Student: The target is a DUF739 domain-containing protein, with this sequence: MDYDLLKVKMKKNKVTYETMAKLLGLTLNGFANKINRTNSSGFYVDEANLIRQKLNLSQEEAFTIFFNN

The starting binder is a nanobody, numbered sequentially along its chain: QVQLVESGGGSVQAGGSLRLSCAASGNTSSLYLMGWFRQGPGKEREGVASIFTSDGSAYYTDSVKGRFTISQDNAKNTIYLQMNSLKPEDTAMYFCAGLGKYSYVSANMANADYWGRGTQVTVSS

Predicted starting complex, target first:
Amino acid sequence: MDYDLLKVKMKKNKVTYETMAKLLGLTLNGFANKINRTNSSGFYVDEANLIRQKLNLSQEEAFTIFFNN
Amino acid sequence: QVQLVESGGGSVQAGGSLRLSCAASGNTSSLYLMGWFRQGPGKEREGVASIFTSDGSAYYTDSVKGRFTISQDNAKNTIYLQMNSLKPEDTAMYFCAGLGKYSYVSANMANADYWGRGTQVTVSS
Repeated sequence: MDYDLLKVKMKKNKVTYETMAKLLGLTLNGFANKINRTNSSGFYVDEANLIRQKLNLSQEEAFTIFFNN
Repeated sequence: QVQLVESGGGSVQAGGSLRLSCAASGNTSSLYLMGWFRQGPGKEREGVASIFTSDGSAYYTDSVKGRFTISQDNAKNTIYLQMNSLKPEDTAMYFCAGLGKYSYVSANMANADYWGRGTQVTVSS
């Protein structure tokens, strides 16, 4: 639910929206819609798996981003 | 089409342990995220633990961290929930759930593609 931490981690790792969108096979607008919660469903399982690996998220960070509501 | 069957539920005294199993059959290669949910009497269903089947990375709700461990045996298409230091508050029907790779991740996996029928866990004081 809280994608604000995801935005912080992307900035810290210098991963742009463009880079992440390409990784996920999304358009820039498609990625922006997901991370900004303009789509109520958020990320697919496949996308979450790729994001956590790309950013080397800890268990706690990944839980906060994808599983904490 | 995937079928999930839970086993290992039962009654135990507080402080005890139980190990739940969830066997998957059918098109099991489609399962990308699996997990355990529970629902106590008169309560909302809540997520307990989840695991990415690709590398075994596991995630837990705060109330079970340090007490419960989710694991997998890919050769048997089975996930497990080892529940230690059980408390009466852990009393619930426990459900196995599965998500395909194009299903949305949610905090509770409430929109899981596949659900088992559940196995009862009762923890007496």

Tutor: All structures and binding outcomes here are computational predictions, and none has been measured.

Student: What does A107H do in CDR3?

Tutor: Predicted binding is essentially unchanged, so the parent sequence stays. Alanine and histidine both only graze the target's Phe67 and Asn69, and the ring finds no new partner.

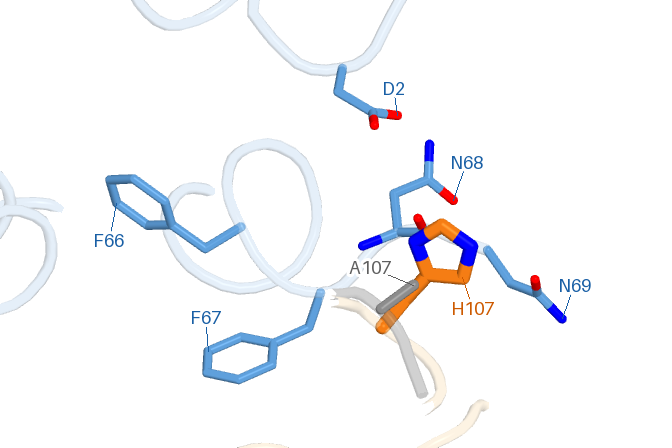
A107H near target Phe67 and Asn69, with the old side chain gray, the new one orange and target residues blue. The close-ups each come from a single predicted structure, whose polar contacts are dashed; the text follows the consensus of the predictions, so the two can differ.

Student: And K101S, in the same loop?

Tutor: That is predicted to weaken binding and is dropped. Lys101 lies against the target's Asp46, and their backbones hydrogen-bond. With serine, the binder cannot be placed reliably. Serine could still offer the backbone bond, so the long, positive side chain probably matters beside this acidic residue.

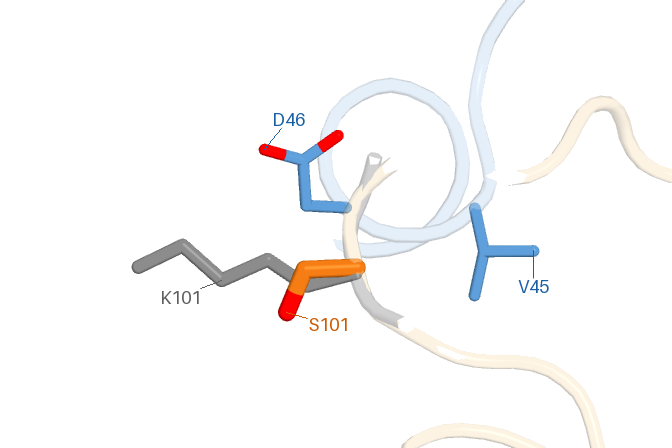
K101S with target Val45 and Asp46.

Student: What about F52G/Y102R, spanning CDR2 and CDR3?

Tutor: The variant ranks worse and is discarded, with no dependable binding arrangement. Phe52 rests against the target's Asn49, Arg52 and Phe67, while Tyr102 only skims Tyr44 and Asp46. Losing the Phe52 ring is the likelier cause, though the pairing leaves that unproven.

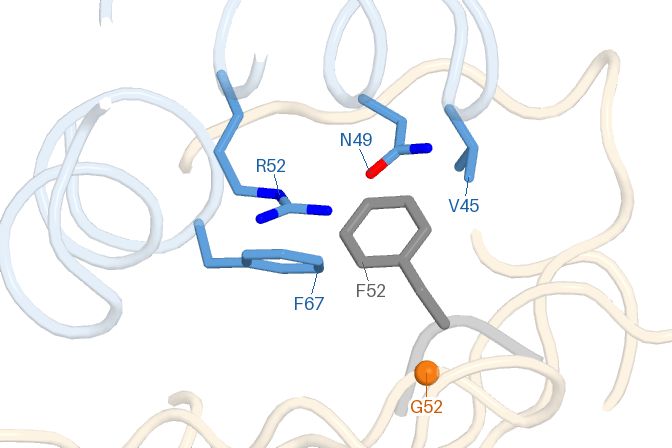
F52G with target Val45, Asn49, Arg52 and Phe67.

Student: How does L99W fare in CDR3?

Tutor: It ranks about level, and leucine stays. Leu99 sits against the target's Val45, which the larger tryptophan only brushes. Extra hydrophobic surface presumably helps only where it fits.

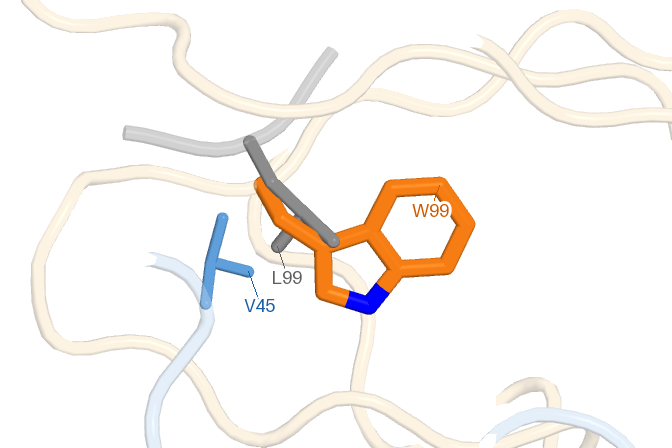
L99W beside target Val45.

Student: What happens with A58H in CDR2?

Tutor: Predicted binding holds steady, so it is not adopted. Ala58 already hydrogen-bonds to the target's Gln59 through its backbone. Histidine also bonds to Gln59 and leans against it, to no evident benefit.

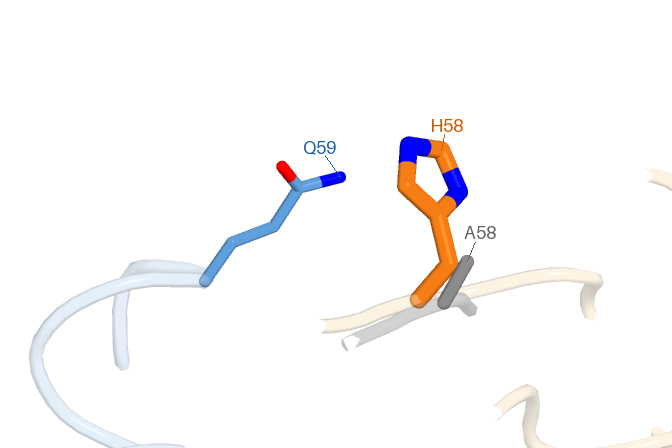
A58H beside target Gln59.

Student: And S103T in CDR3?

Tutor: The ranking hardly moves, and the parent sequence stands. Both residues make the same backbone hydrogen bond with the target's Val45, which needs no particular side chain. New contacts from binder Tyr59 to target Arg52 and binder Thr61 to target Phe63 bring no net gain.

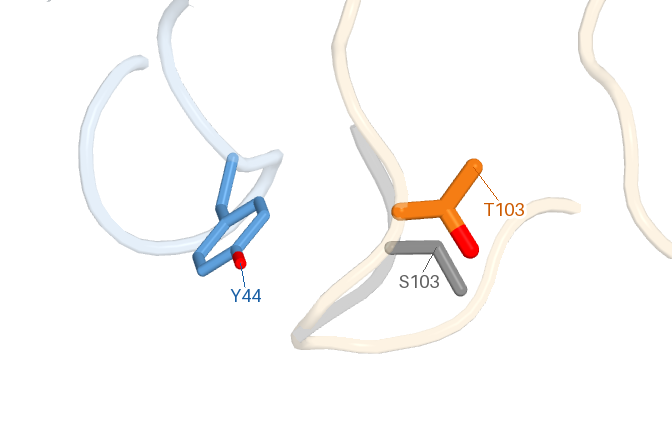
S103T beside target Tyr44.

Student: What does S50G do in CDR2?

Tutor: It is neutral in the predictions and is left behind. Ser50 scarcely reaches the target's Phe67, and glycine makes no consistent contact, so there seems little to lose.

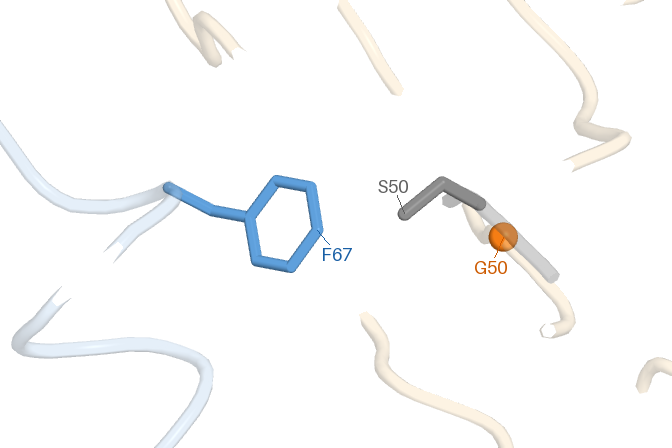
S50G near target Phe67.

Student: What about F52W?

Tutor: It is predicted to strengthen binding and becomes the parent sequence. Tryptophan keeps phenylalanine's contacts with the target's Asn49, Arg52 and Phe67, and extends to Val45 and Ala48. Binder Met109 also settles against Phe67. The broader ring probably covers this partly hydrophobic surface more fully, outweighing losses such as binder Ser57's hydrogen bond to target Arg52.

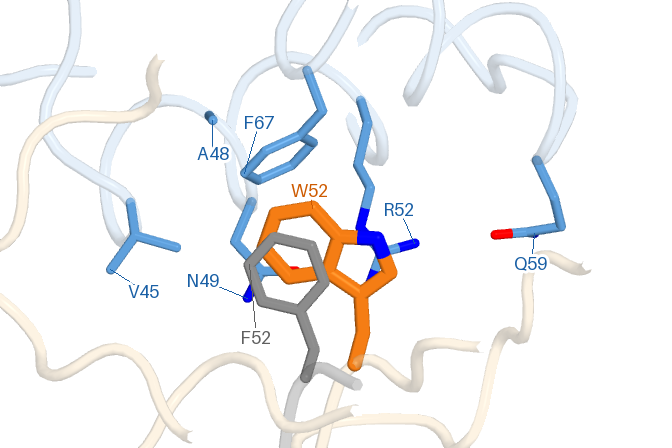
F52W among target Val45, Ala48, Asn49, Arg52 and Phe67.

Student: How about Y59E in CDR2?

Tutor: This ranks worse, so tyrosine stays. Tyr59 lies against the target's Glu60 and Phe63, whereas the glutamate variant has no trustworthy docked position. It plausibly suffers both from losing a ring beside Phe63 and from placing negative charge near Glu60.

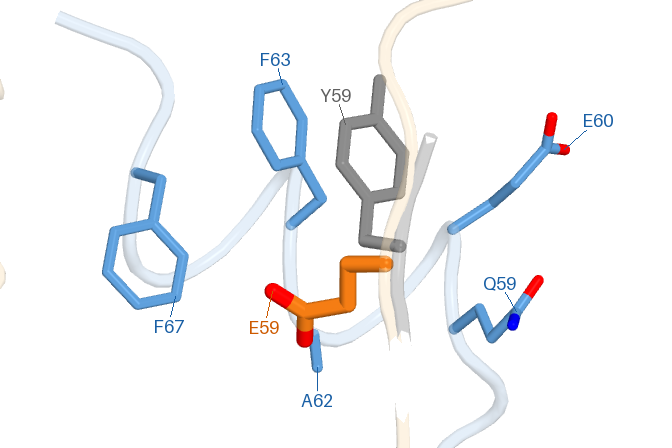
Y59E with target Gln59, Glu60, Phe63 and Phe67.

Student: And S50F/S54N, both in CDR2?

Tutor: Together they rank better and are carried forward. Phe50 reaches the target's Phe63, where serine had no stable partner. Asn54 gives up serine's hydrogen bond to target Asn49 and only skirts Asn49, Arg52 and Gln53. Meanwhile, binder Trp52 gains a hydrogen bond to target Gln59. The new aromatic contact is an appealing explanation, but neither mutation is tested alone.

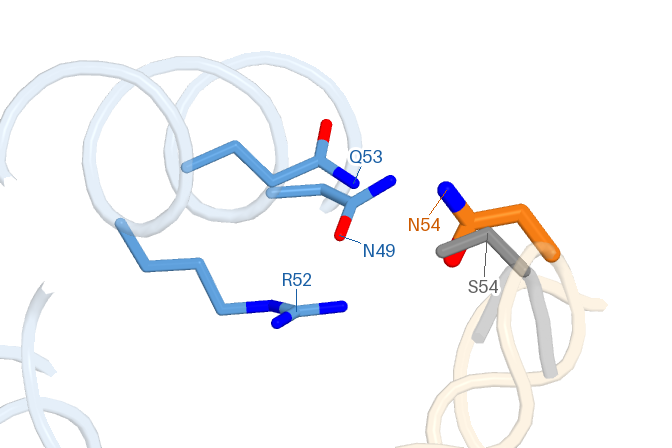
S54N with target Asn49, Arg52 and Gln53.

Student: What does Y32P do in CDR1?

Tutor: Proline is predicted to strengthen binding and joins the parent sequence. Tyr32 contacts the target's Val45 and Asp46, while Pro32 keeps only Val45. The contacts don't explain the gain, although proline's restricted backbone might steady the loop.

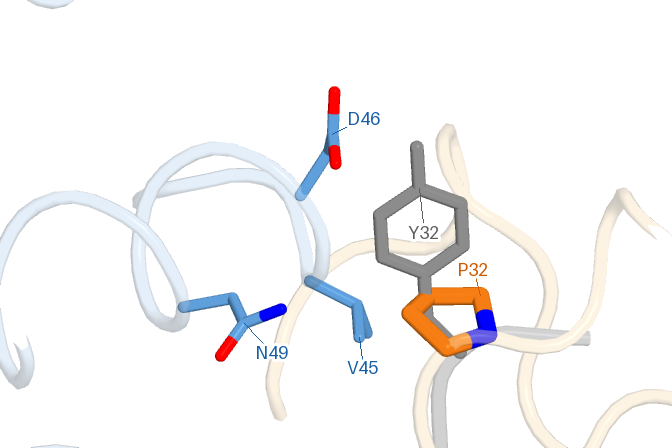
Y32P with target Val45, Asp46 and Asn49.

Student: What about S57K/Y104G, in CDR2 and CDR3?

Tutor: The pair ranks better, and both are kept. Lys57 rests against the target's Gln59, as serine does. Gly104 abandons tyrosine's contacts with target Ser41, Gly42 and Tyr44, staying only loosely near Phe43 and Tyr44. Elsewhere, binder Trp52 gains target Phe63, while binder Asp55 loses a hydrogen bond to target Gln53. Removing bulk may let the binder seat differently, but the credit cannot be divided.

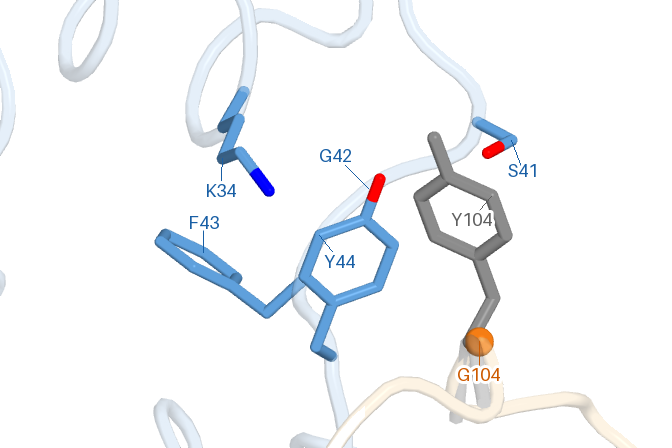
Y104G with target Ser41, Gly42, Phe43 and Tyr44.

Student: What happens with P32Y now?

Tutor: The reversal is predicted to weaken binding, so proline remains. Tyrosine adds the target's Asp46 and Asn49 to the Val45 contact, and new hydrogen bonds appear in CDR2, yet binder Trp52 loses target Phe63. More contacts need not help, perhaps because they come at the expense of hydrophobic fit.

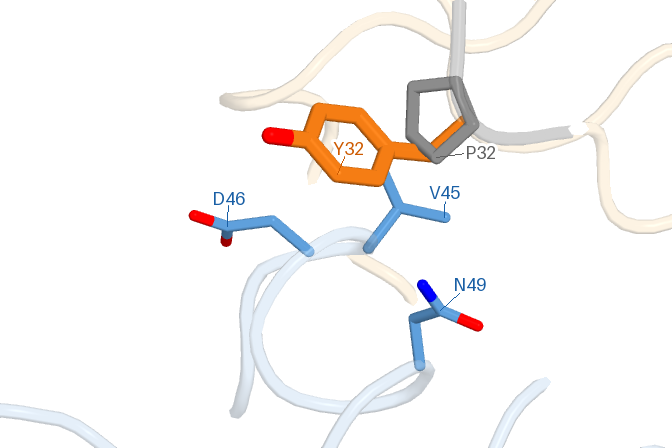
P32Y with target Val45, Asp46 and Asn49.

Student: And L33R, next door?

Tutor: It ranks worse and is rejected. Leu33 nestles against the target's Phe63 and Phe67, but arginine retains only Phe67. The binder's Trp52 and Met109 also lose Phe63. A charged group is probably costly to bury in this greasy patch.

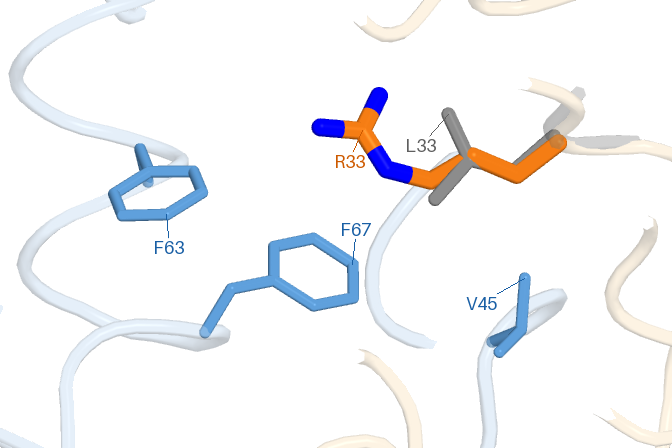
L33R with target Val45, Phe63 and Phe67.

Student: How does F50W/Y59T fare?

Tutor: Predicted binding weakens, and the parent sequence is retained. Both new residues still touch the target's Phe63, but Thr59 lacks tyrosine's reach to target Gln59 and Glu60. The binder's Leu33, Trp52 and Met109 all come away from Phe63. Tryptophan may crowd the cluster, threonine may be too short, or both.

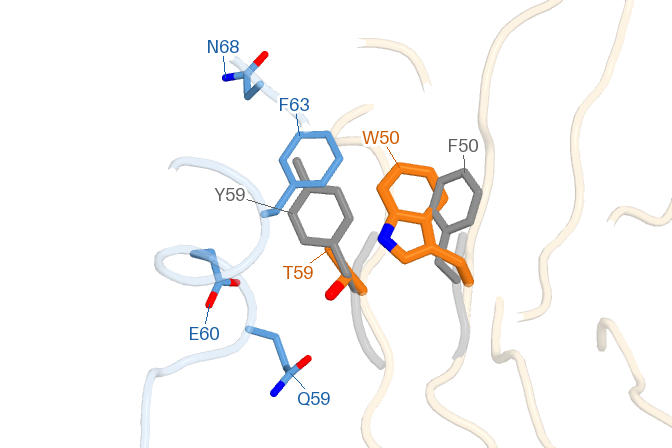
F50W/Y59T with target Gln59, Glu60 and Phe63.

Student: What about Y102G/S103Y/V105S in CDR3?

Tutor: This variant ranks better and becomes the parent sequence. Position 102 stays marginal, near the target's Tyr44. Tyr103 loses serine's backbone bond to target Val45 and only grazes Phe43 and Tyr44. Ser105 loses valine's backbone bond to target Phe43 and its close fit against Phe43, Val45, Phe66 and Phe67. Binder Lys101's backbone bond to target Asp46 goes too, and binder Asp62 approaches the like-charged target Glu60. CDR1 gains some contact with target Val45 and Asp46, but the contacts don't readily account for the improvement.

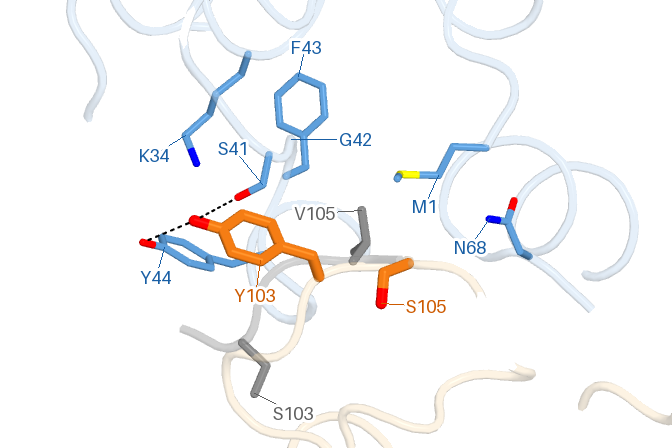
S103Y/V105S near target Met1, Phe43 and Tyr44, with the old binder laid onto the new pose.

Student: And F50L/W52R?

Tutor: That is predicted to weaken binding severely and is discarded. Phe50 contacts the target's Phe63, while Trp52 spans Val45, Ala48, Asn49, Arg52, Phe63 and Phe67 and hydrogen-bonds to Gln59. Without these rings, no convincing complex emerges. Arginine would also bring positive charge near the target's Arg52, though either mutation could contribute.

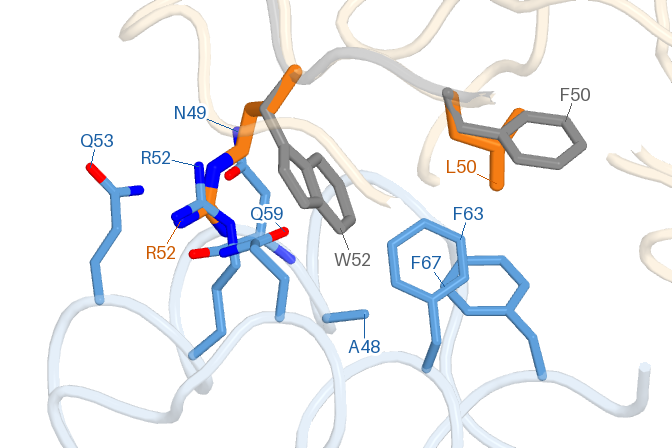
F50L/W52R near target Arg52, Phe63 and Phe67, with the variant laid onto the earlier design's pose.

Student: What does L33I/N54G/Y103I do?

Tutor: It ranks far worse, so none is kept. The binder shifts position. Ile33 holds the target's Phe67 but loses Val45 and Phe63, as does binder Trp52. Gly54 forfeits the hydrogen bonds that asparagine now makes to target Asn49 and Gln53. Ile103 gains a closer fit against target Tyr44, which apparently cannot offset the losses. No single mutation can be blamed.

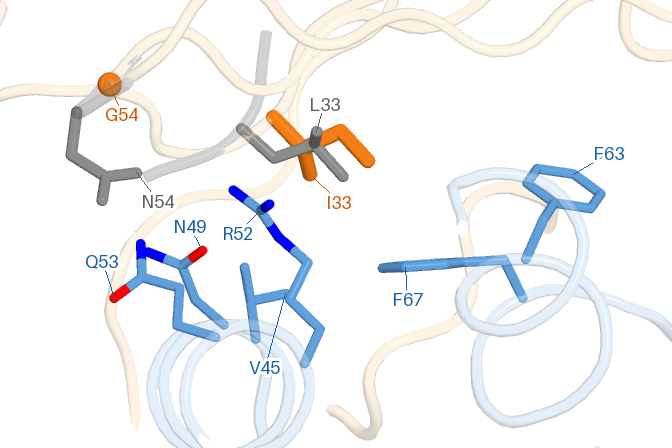
L33I/N54G with target Val45, Asn49, Gln53, Phe63 and Phe67.

Student: What about G104D?

Tutor: Aspartate is predicted to strengthen binding and is kept. Glycine only brushes the target's Phe43, Phe66 and Phe67, whereas Asp104 lies against Ser41 and Gly42 and hydrogen-bonds to the Gly42 backbone. Binder Ser105 now contacts target Phe66 and bonds to its backbone, binder Lys101 regains its backbone bond with target Asp46, and binder Asp62 moves away from target Glu60. A short polar side chain seems to anchor CDR3 against this target loop.

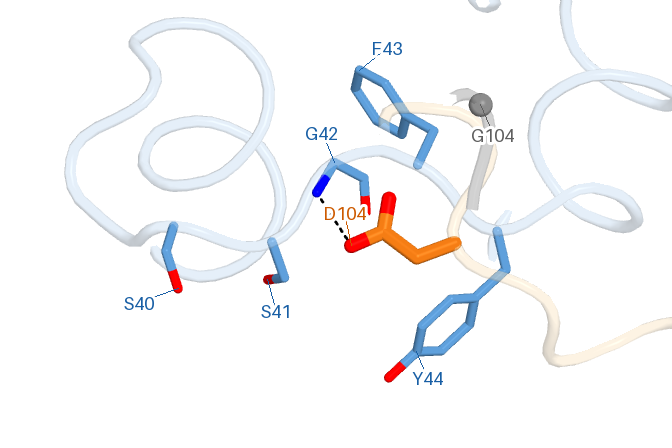
G104D with target Ser41, Gly42 and Phe43, the old binder laid onto the new pose.

Student: Which design comes out best overall?

Tutor: That last variant, which ranks far better than the start: QVQLVESGGGSVQAGGSLRLSCAASGNTSSLPLMGWFRQGPGKEREGVAFIWTNDGKAYYTDSVKGRFTISQDNAKNTIYLQMNSLKPEDTAMYFCAGLGKGYDSSANMANADYWGRGTQVTVSS

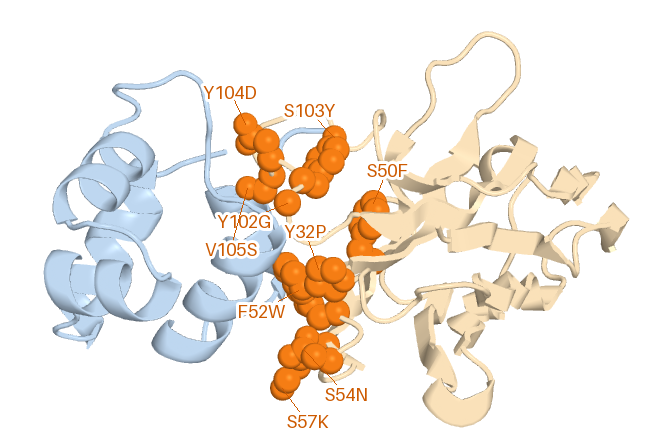
The final complex, with the target pale blue, the binder pale orange and side chains that differ from the start as orange spheres.

Student: So what does this target want from a binder?

Tutor: The predictions favor a hydrophobic cluster over the target's Val45, Phe63 and Phe67. The binder supplies a broad aromatic ring at Trp52, supported by Leu33, Phe50, Tyr59 and Met109, with compact Pro32 and Leu99 against Val45.

Around that cluster, they favor matched polar partners: binder Asn54 bonding to target Asn49 and Gln53, and salt bridges from binder Asp55 to target Arg52 and framework Lys65 to target Glu60, though those bridges are never tested by mutation. In CDR3, Lys101, Tyr103 and Ser105 pair backbones with target Asp46, Val45 and Phe43 respectively, with a long side chain preferred at 101 and aspartate at 104.

They argue against charge at binder positions 33 and 59, tyrosine at 32, and combinations that remove the ring at 52 or loosen the cluster around the target's Phe63.